An arginine sits on a helical stretch of the target, just where acidic side chains give way to basic ones, with leucines and a glycine close by. The target is a RidA family protein from Cellvibrionales, possibly a single domain of it, and its partner is an 84-residue minibinder. Every structure and every effect on binding described here comes from computation, not experiment.

Target sequence: MANREVLPEGWTVPKGYANGVVTGIGETVYLGGQVGWTSELIFECHDFIGQAEQTLRNIRDILEAAGMGPENMVRMTWYILSRDDYLENLRPLGKVYRTILGKHYPAMSVVQVVALMESEALLEIEVTAVRAQDDNE

Starting binder: GEARRRALVRRLRELRREAIDLSLLVFVGEWTEESDRRARALKRDLEDVIAEAERAGVDEEDLEYFRRARRDIFADLDAEEAAR

Predicted complex (target, then binder):
């Protein structure tokens, strides 16, 4: 069974996220929270979009290492320091998201937190992905 | 007076919200020529109301909040206009 989006009958179809995802049977990867530093743990960018871009690339790289792609994402949670930074940067954020992960929008939350444990981080993203195997494939 | 200043701040909040809502179309990859025209109109409206709010004596903290919002929300459009 492949992963599938679920939506109660009569609900408005969401844009840019899913309200629910039912997984098939297959391998699951739980990504630790990713921040916008390089593979060498260096923050090269100090602005929200630059860190978001690096964070999304880190996520893609971990998915690839697990033998998965962005289409396998089933859950994504954003922890951000500034709601205004997120909302006022939706245009460039959308472009970097689509460039790196494509039009794959899992079940999502975005929440503002008081602080992140990495002091230079402006955001942190955790992801869960499932590579479901179709029974007839 | 104060009533006018309050009305201008309410208008600024509405324009900011509308600009943010419209920007979601870029996020989801559904940007169109119509959306672009509307975004440029919102940018002009926000600029005009900020200038009016400044003349009316709206608090500087509020003015800076909306100046930052106008700058950040429309940064890519500003870059396009500067490059022409």
């Amino acid at each position: 069974m492949a992963n599938r989006e679920v939506l109660p009958e009569g609900w408005t179809v969401p844009k840019g996220y899913a309200n629910g995802v039912v997984t098939g049977i297959g391998e699951t990867v739980y990504l630790g929270g990713q921040v916008g530093w390089t593979s060498e743990l260096i923050f090269e960018c100090h602005d929200f979009i630059g860190q978001a871009e690096q964070t999304l690339r880190n996520i893609r790289d971990i998915l690839e290492a697990a033998g998965m792609g962005p289409e396998n994402m089933v859950r994504m949670t954003w922890y951000i320091l500034s709601r205004d930074d997120y909302l006022e940067n939706l245009r460039p954020l959308g472009k970097v998201y689509r460039t790196i992960l494509g039009k794959h929008y899992p079940a999502m939350s975005v929440v503002q937190v008081v602080a992140l444990m990495e002091s230079e981080a402006l955001l942190e993203i955790e992801v869960t992905a499932v590579r479901a195997q179709d029974d007839n494939e | 007076g104060e009533a006018r200043r309050r009305a201008l701040v309410r208008r600024l909040r509405e324009l900011r919200r509308e600009a943010i809502d419209l920007s979601l179309l870029v996020f989801v990859g559904e940007w169109t020529e119509e959306s672009d025209r509307r975004a440029r109109a919102l940018k002009r409206d926000l600029e005009d109301v900020i200038a009016e709010a400044e003349r009316a004596g709206v608090d500087e903290e509020d003015l800076e909040y909306f100046r930052r919002a106008r700058r950040d929300i429309f940064a890519d459009l500003d870059a396009e206009e500067a490059a022409r």

That arginine is the target's R91. The binder's first helix runs past it, placing R16 by the target's D84 and E88, and F27 against the target's L90, L93 and G94. A loop follows, and the third helix lies along D84, E88 and R91. This design is the current lead until a variant outranks it.

The first trial pairs R16->K with F27->P. The predicted verdict on binding: greatly worsened. The binder can no longer be placed reliably, so its new contacts are unknown. R16 had formed salt bridges with the target's D84 and E88, while F27 had supplied hydrophobic contact and backbone hydrogen bonds to R98 and Y105. Proline removes the aromatic ring and tends to distort helices, making it a plausible but unproven cause.

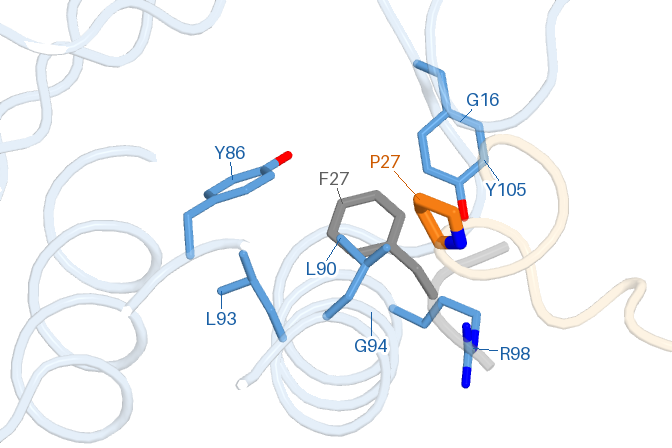
F27->P near the target's L90, L93 and G94, with the old side chain gray, the new one orange and target residues blue. Dashes in these pictures mark polar contacts in a single prediction; the text follows the consensus of the predictions, so the two can differ.

Next comes E30->T, which I read as a predicted loss for binding. In the binder's loop, E30 rests against the target's K15 and pairs with its charge. Threonine, shorter and neutral, makes no lasting contact, and the binder's L77 also slips from R91. The missing salt bridge is the simplest explanation.

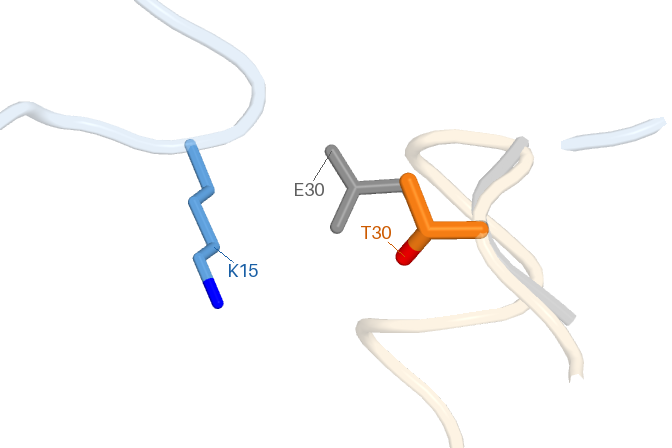
E30->T beside the target's K15.

In modelled binding, I20->W with V28->L is a step backward from the current lead. Both lie in the first helix. L28 extends its reach from the target's K15 to G16 and Y105, but W20 gives up isoleucine's contact with L87. The binder shifts, and its R16 parts from D84 and E88. Gains at one end of the helix apparently fail to cover losses at the other.

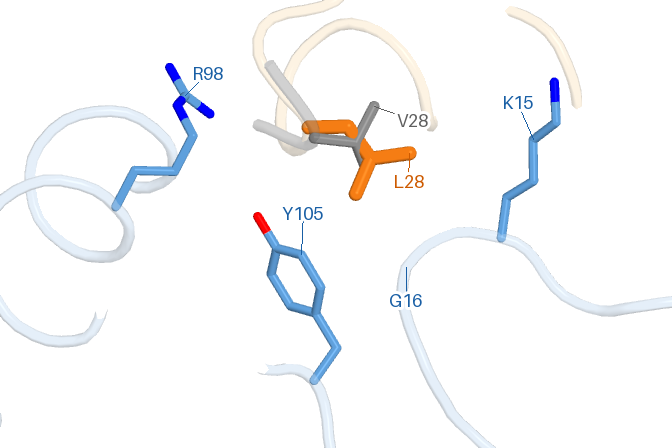
V28->L with the target's K15, G16, R98 and Y105.

With F27->W, the modelled complex seems more tightly bound. The larger ring leaves the target's L90, keeps L93 and G94, and adds G16, W78, Y97 and Y105. Tryptophan also has a ring NH, which phenylalanine lacks, and it forms a hydrogen bond to the backbone of G16. A fuller fit with a polar anchor probably accounts for the gain. This variant becomes the current lead.

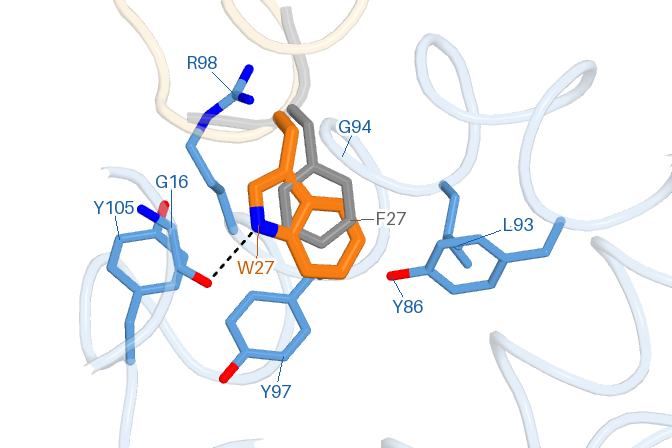
F27->W among the target's G16, L93, G94, Y97 and Y105.

Under W27->F and Y65->R together, the interface is expected to weaken. Phenylalanine loses the target's G16 and W78. In the third helix, Y65 had leaned on D84 and hydrogen-bonded to it, whereas arginine finds no stable partner despite its complementary charge. Either swap could contribute.

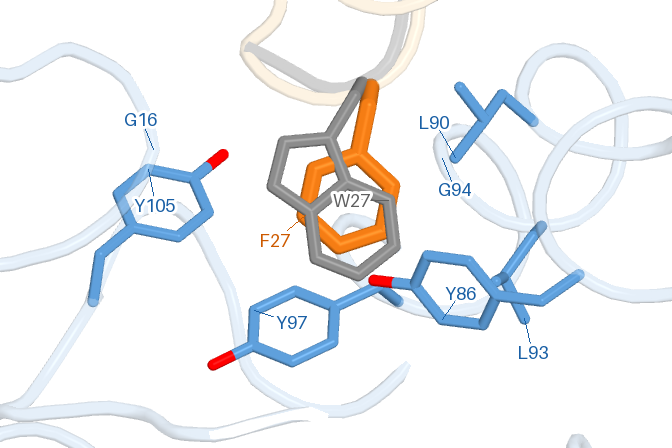
W27->F with the target's G16, L90, L93, Y97 and Y105.

The A69->Y variant's predicted engagement with the target likely fades. Alanine in the third helix only grazes the target's E88, and tyrosine presses against it. Although the first helix picks up some contact with L90 and G94, the binder's R16 loses its salt bridges and W27 its hydrogen bond to G16. The added bulk seems to unsettle more valuable interactions.

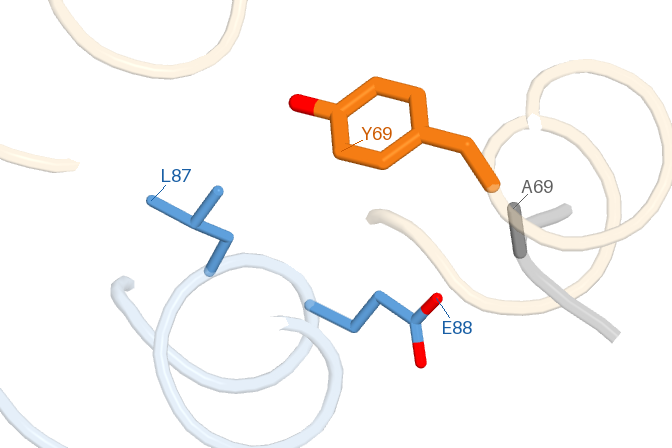
A69->Y next to the target's L87 and E88.

For I73->M, the computed verdict on binding is steady. Methionine keeps this third-helix position against the target's E88 and adds a backbone hydrogen bond to R91. The binder's S23 also bonds to R91, but W27 loosens its hold on R98 and Y105. The changes appear to cancel, and I73 stays.

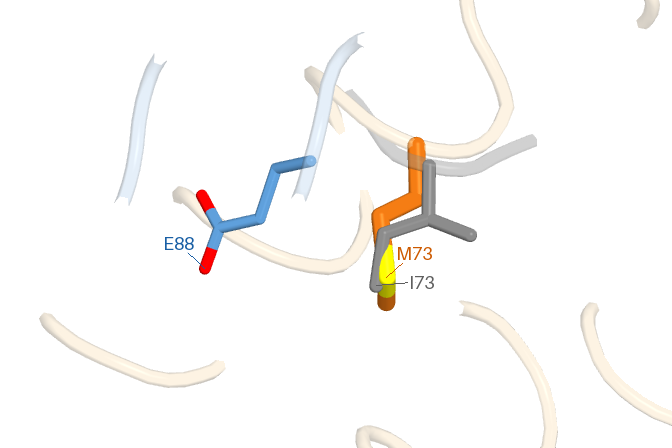
I73->M beside the target's E88.

The next trial combines V26->I and L77->M, which I take as a large predicted loss for binding. In the first helix, I26 keeps valine's contacts with the target's R91, K95 and R98. In the third, M77 drops a faint contact with R91, and W27 no longer rests on Y105. Such small changes do not explain so large a fall.

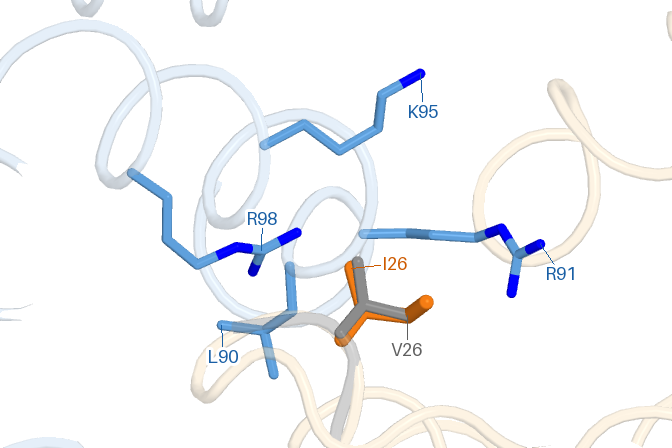
V26->I with the target's L90, R91, K95 and R98.

As for predicted binding, D72->Y is neither a gain nor a loss against the current lead. The third-helix aspartate sits near the target's E88, a pairing of like charges. Tyrosine removes that pairing but merely brushes E88 and N89. Relieving the repulsion seems insufficient by itself, and D72 remains.

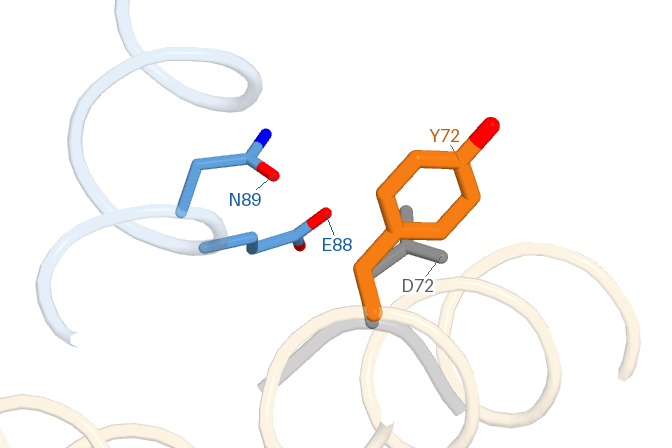
D72->Y near the target's E88 and N89.

With E30->K and I50->L, the computed complex seems more loosely bound. Position 50, in the second helix, has no lasting target contact in either form. K30 forfeits the salt bridge to the target's K15, as threonine did. This supports keeping an acid there, although an indirect effect of L50 cannot be excluded.

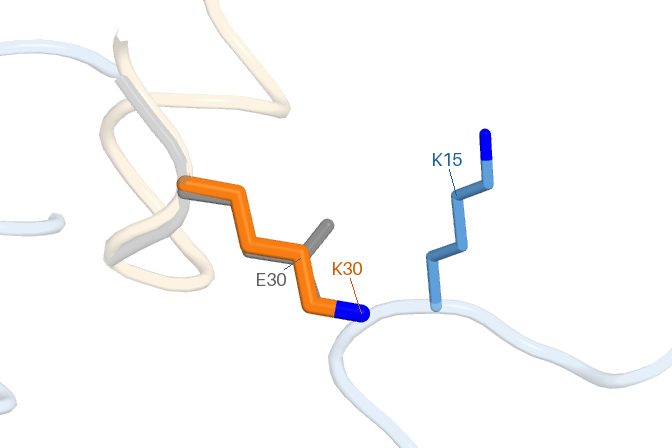
E30->K beside the target's K15.

Under I20->L and W31->E, the interface is predicted to become neither stronger nor weaker. Leucine preserves the contact with the target's L87. In the loop, tryptophan's contact with R91 gives way to a salt bridge from E31 to R98. The binder's D36 pairs with R91, while W27 loses its backbone bond to R98. The exchange looks even, and neither swap is kept.

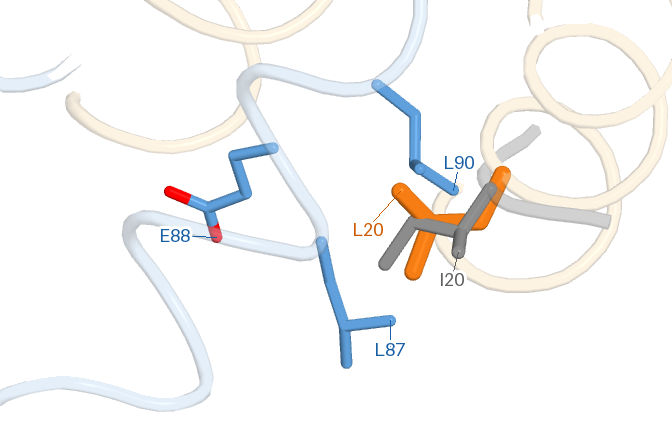
I20->L with the target's L87, E88 and L90.

With D72->R and L77->M, modelled engagement with the target likely intensifies. Where aspartate faced a like charge, R72 lies along the target's D85 and E88 and forms salt bridges with both. M77, like leucine, only skims R91. The contacts point to the charge reversal, which supplies an attraction that tyrosine could not, but the two swaps are not separated. Both enter the current lead.

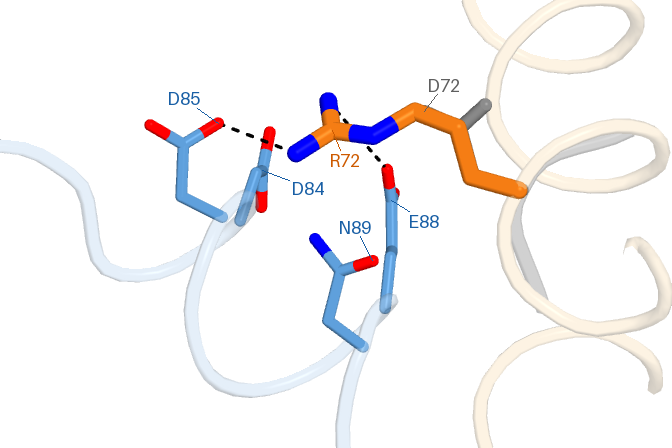
D72->R with the target's D84, D85, E88 and N89.

W27->F returns, this time alone. The predicted verdict on binding: about unchanged. Phenylalanine loses the target's G16 but retains L93, G94, Y97 and Y105, and its backbone bonds to R98. Tryptophan's earlier advantage thus seems to depend on context, perhaps because phenylalanine now reaches tyrosines it did not rest on at the start. W27 stays.

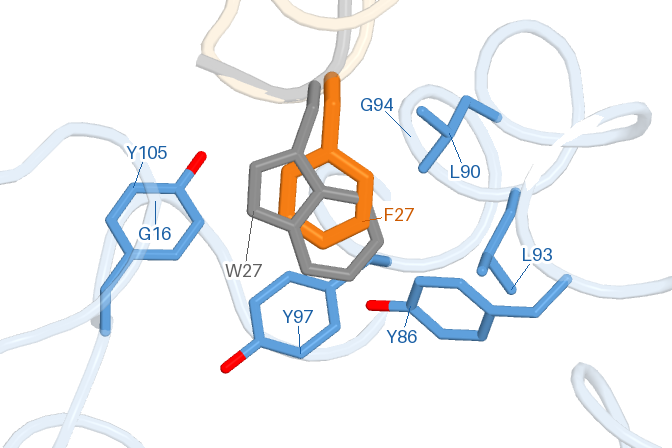
W27->F among the target's G16, L93, G94, Y97 and Y105.

I read the pairing of A69->K with I73->Y as a heavy predicted loss for binding. K69 forms salt bridges with the target's D84 and E88, and Y73 keeps contact with E88 while adding a backbone bond to R91. However, the binder's R16 loses those same acids. The lysine may be displacing an existing partner instead of adding to it.

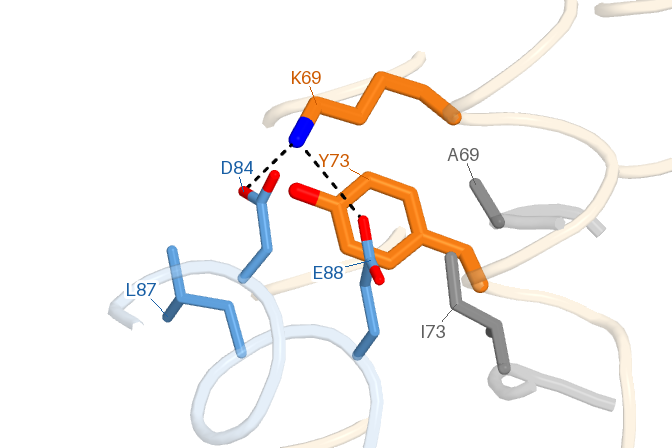
I73->Y and A69->K with the target's D84, L87 and E88.

In computed binding, A69->H with I73->Y is a step back from the current lead. Histidine, like alanine, hardly meets the target's E88, while Y73 rests on E88 and R91 and hydrogen-bonds to the latter. The binder's R16 loses E88 but keeps D84, which may explain why this setback is milder than with lysine. Crowding around E88 is a plausible common cause.

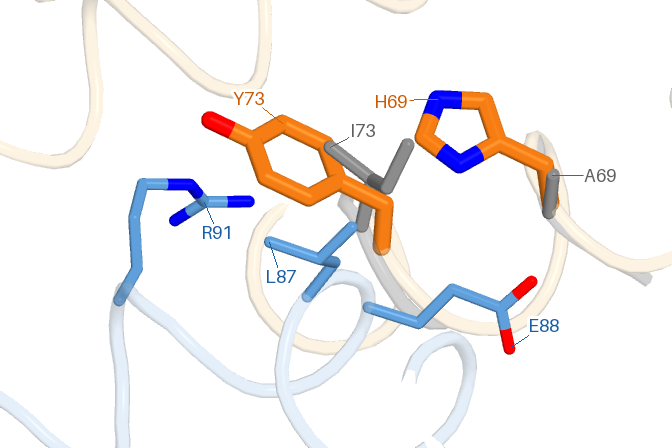
I73->Y and A69->H with the target's L87, E88 and R91.

With V26->E, the modelled complex seems more tightly bound. Glutamate preserves valine's contacts with the target's R91 and K95 and its backbone bond to R98, then adds salt bridges to both arginines. The binder's S23 and D76 let go of R91, evidently an affordable cost. An acid appears to suit this basic patch better than the hydrophobic residues tried, and the swap is kept.

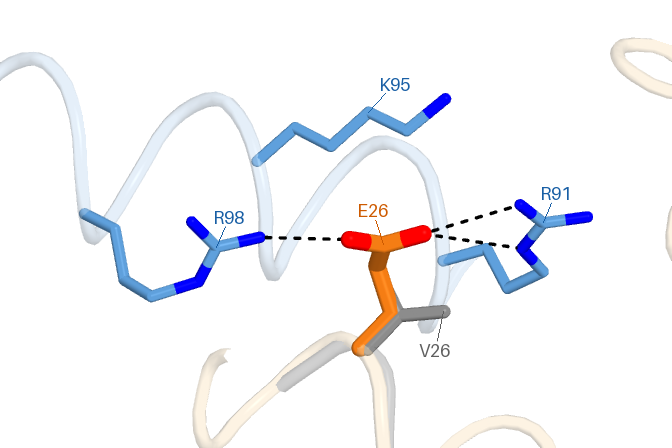
V26->E with the target's R91, K95 and R98.

This variant is the best overall, carrying V26->E, F27->W, D72->R and L77->M. Its interface is modelled with confidence, and its predicted binding is far better than that of the starting design.

Final binder: GEARRRALVRRLRELRREAIDLSLLEWVGEWTEESDRRARALKRDLEDVIAEAERAGVDEEDLEYFRRARRRIFADMDAEEAAR

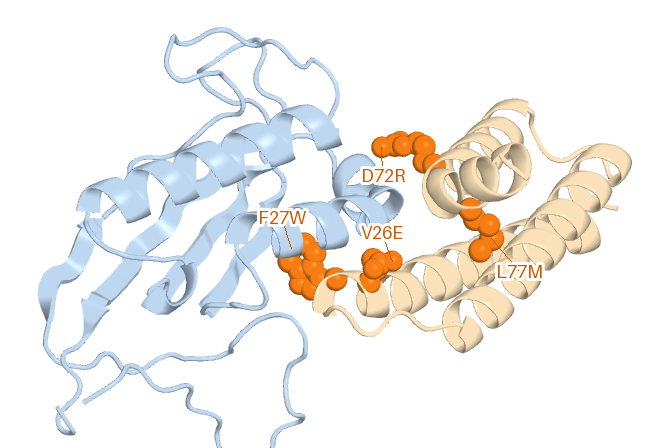
The final complex, with the target pale blue, the binder pale orange and the side chains that differ from the start as orange spheres.

The predictions favor an aromatic anchor flanked by matched charges. Binder position 27 needs a ring against the target's L93, G94, Y97 and Y105. Tryptophan also reaches G16, though phenylalanine can do about as well in some settings. Glutamate at 26 suits the target's basic R91 and R98, while arginines at 16 and 72 suit its acidic D84, D85 and E88. In support, the models favor isoleucine or leucine at 20, tyrosine at 65 and glutamate at 30, although E30's bridge to K15 does not persist in the final model.

They argue against proline at 27, against enlarging A69, and against large rings at 20 or 73, though only the position 69 warning rests on a swap tried alone. Above all, they disfavor new contacts that come at the expense of R16's hold on the acidic patch.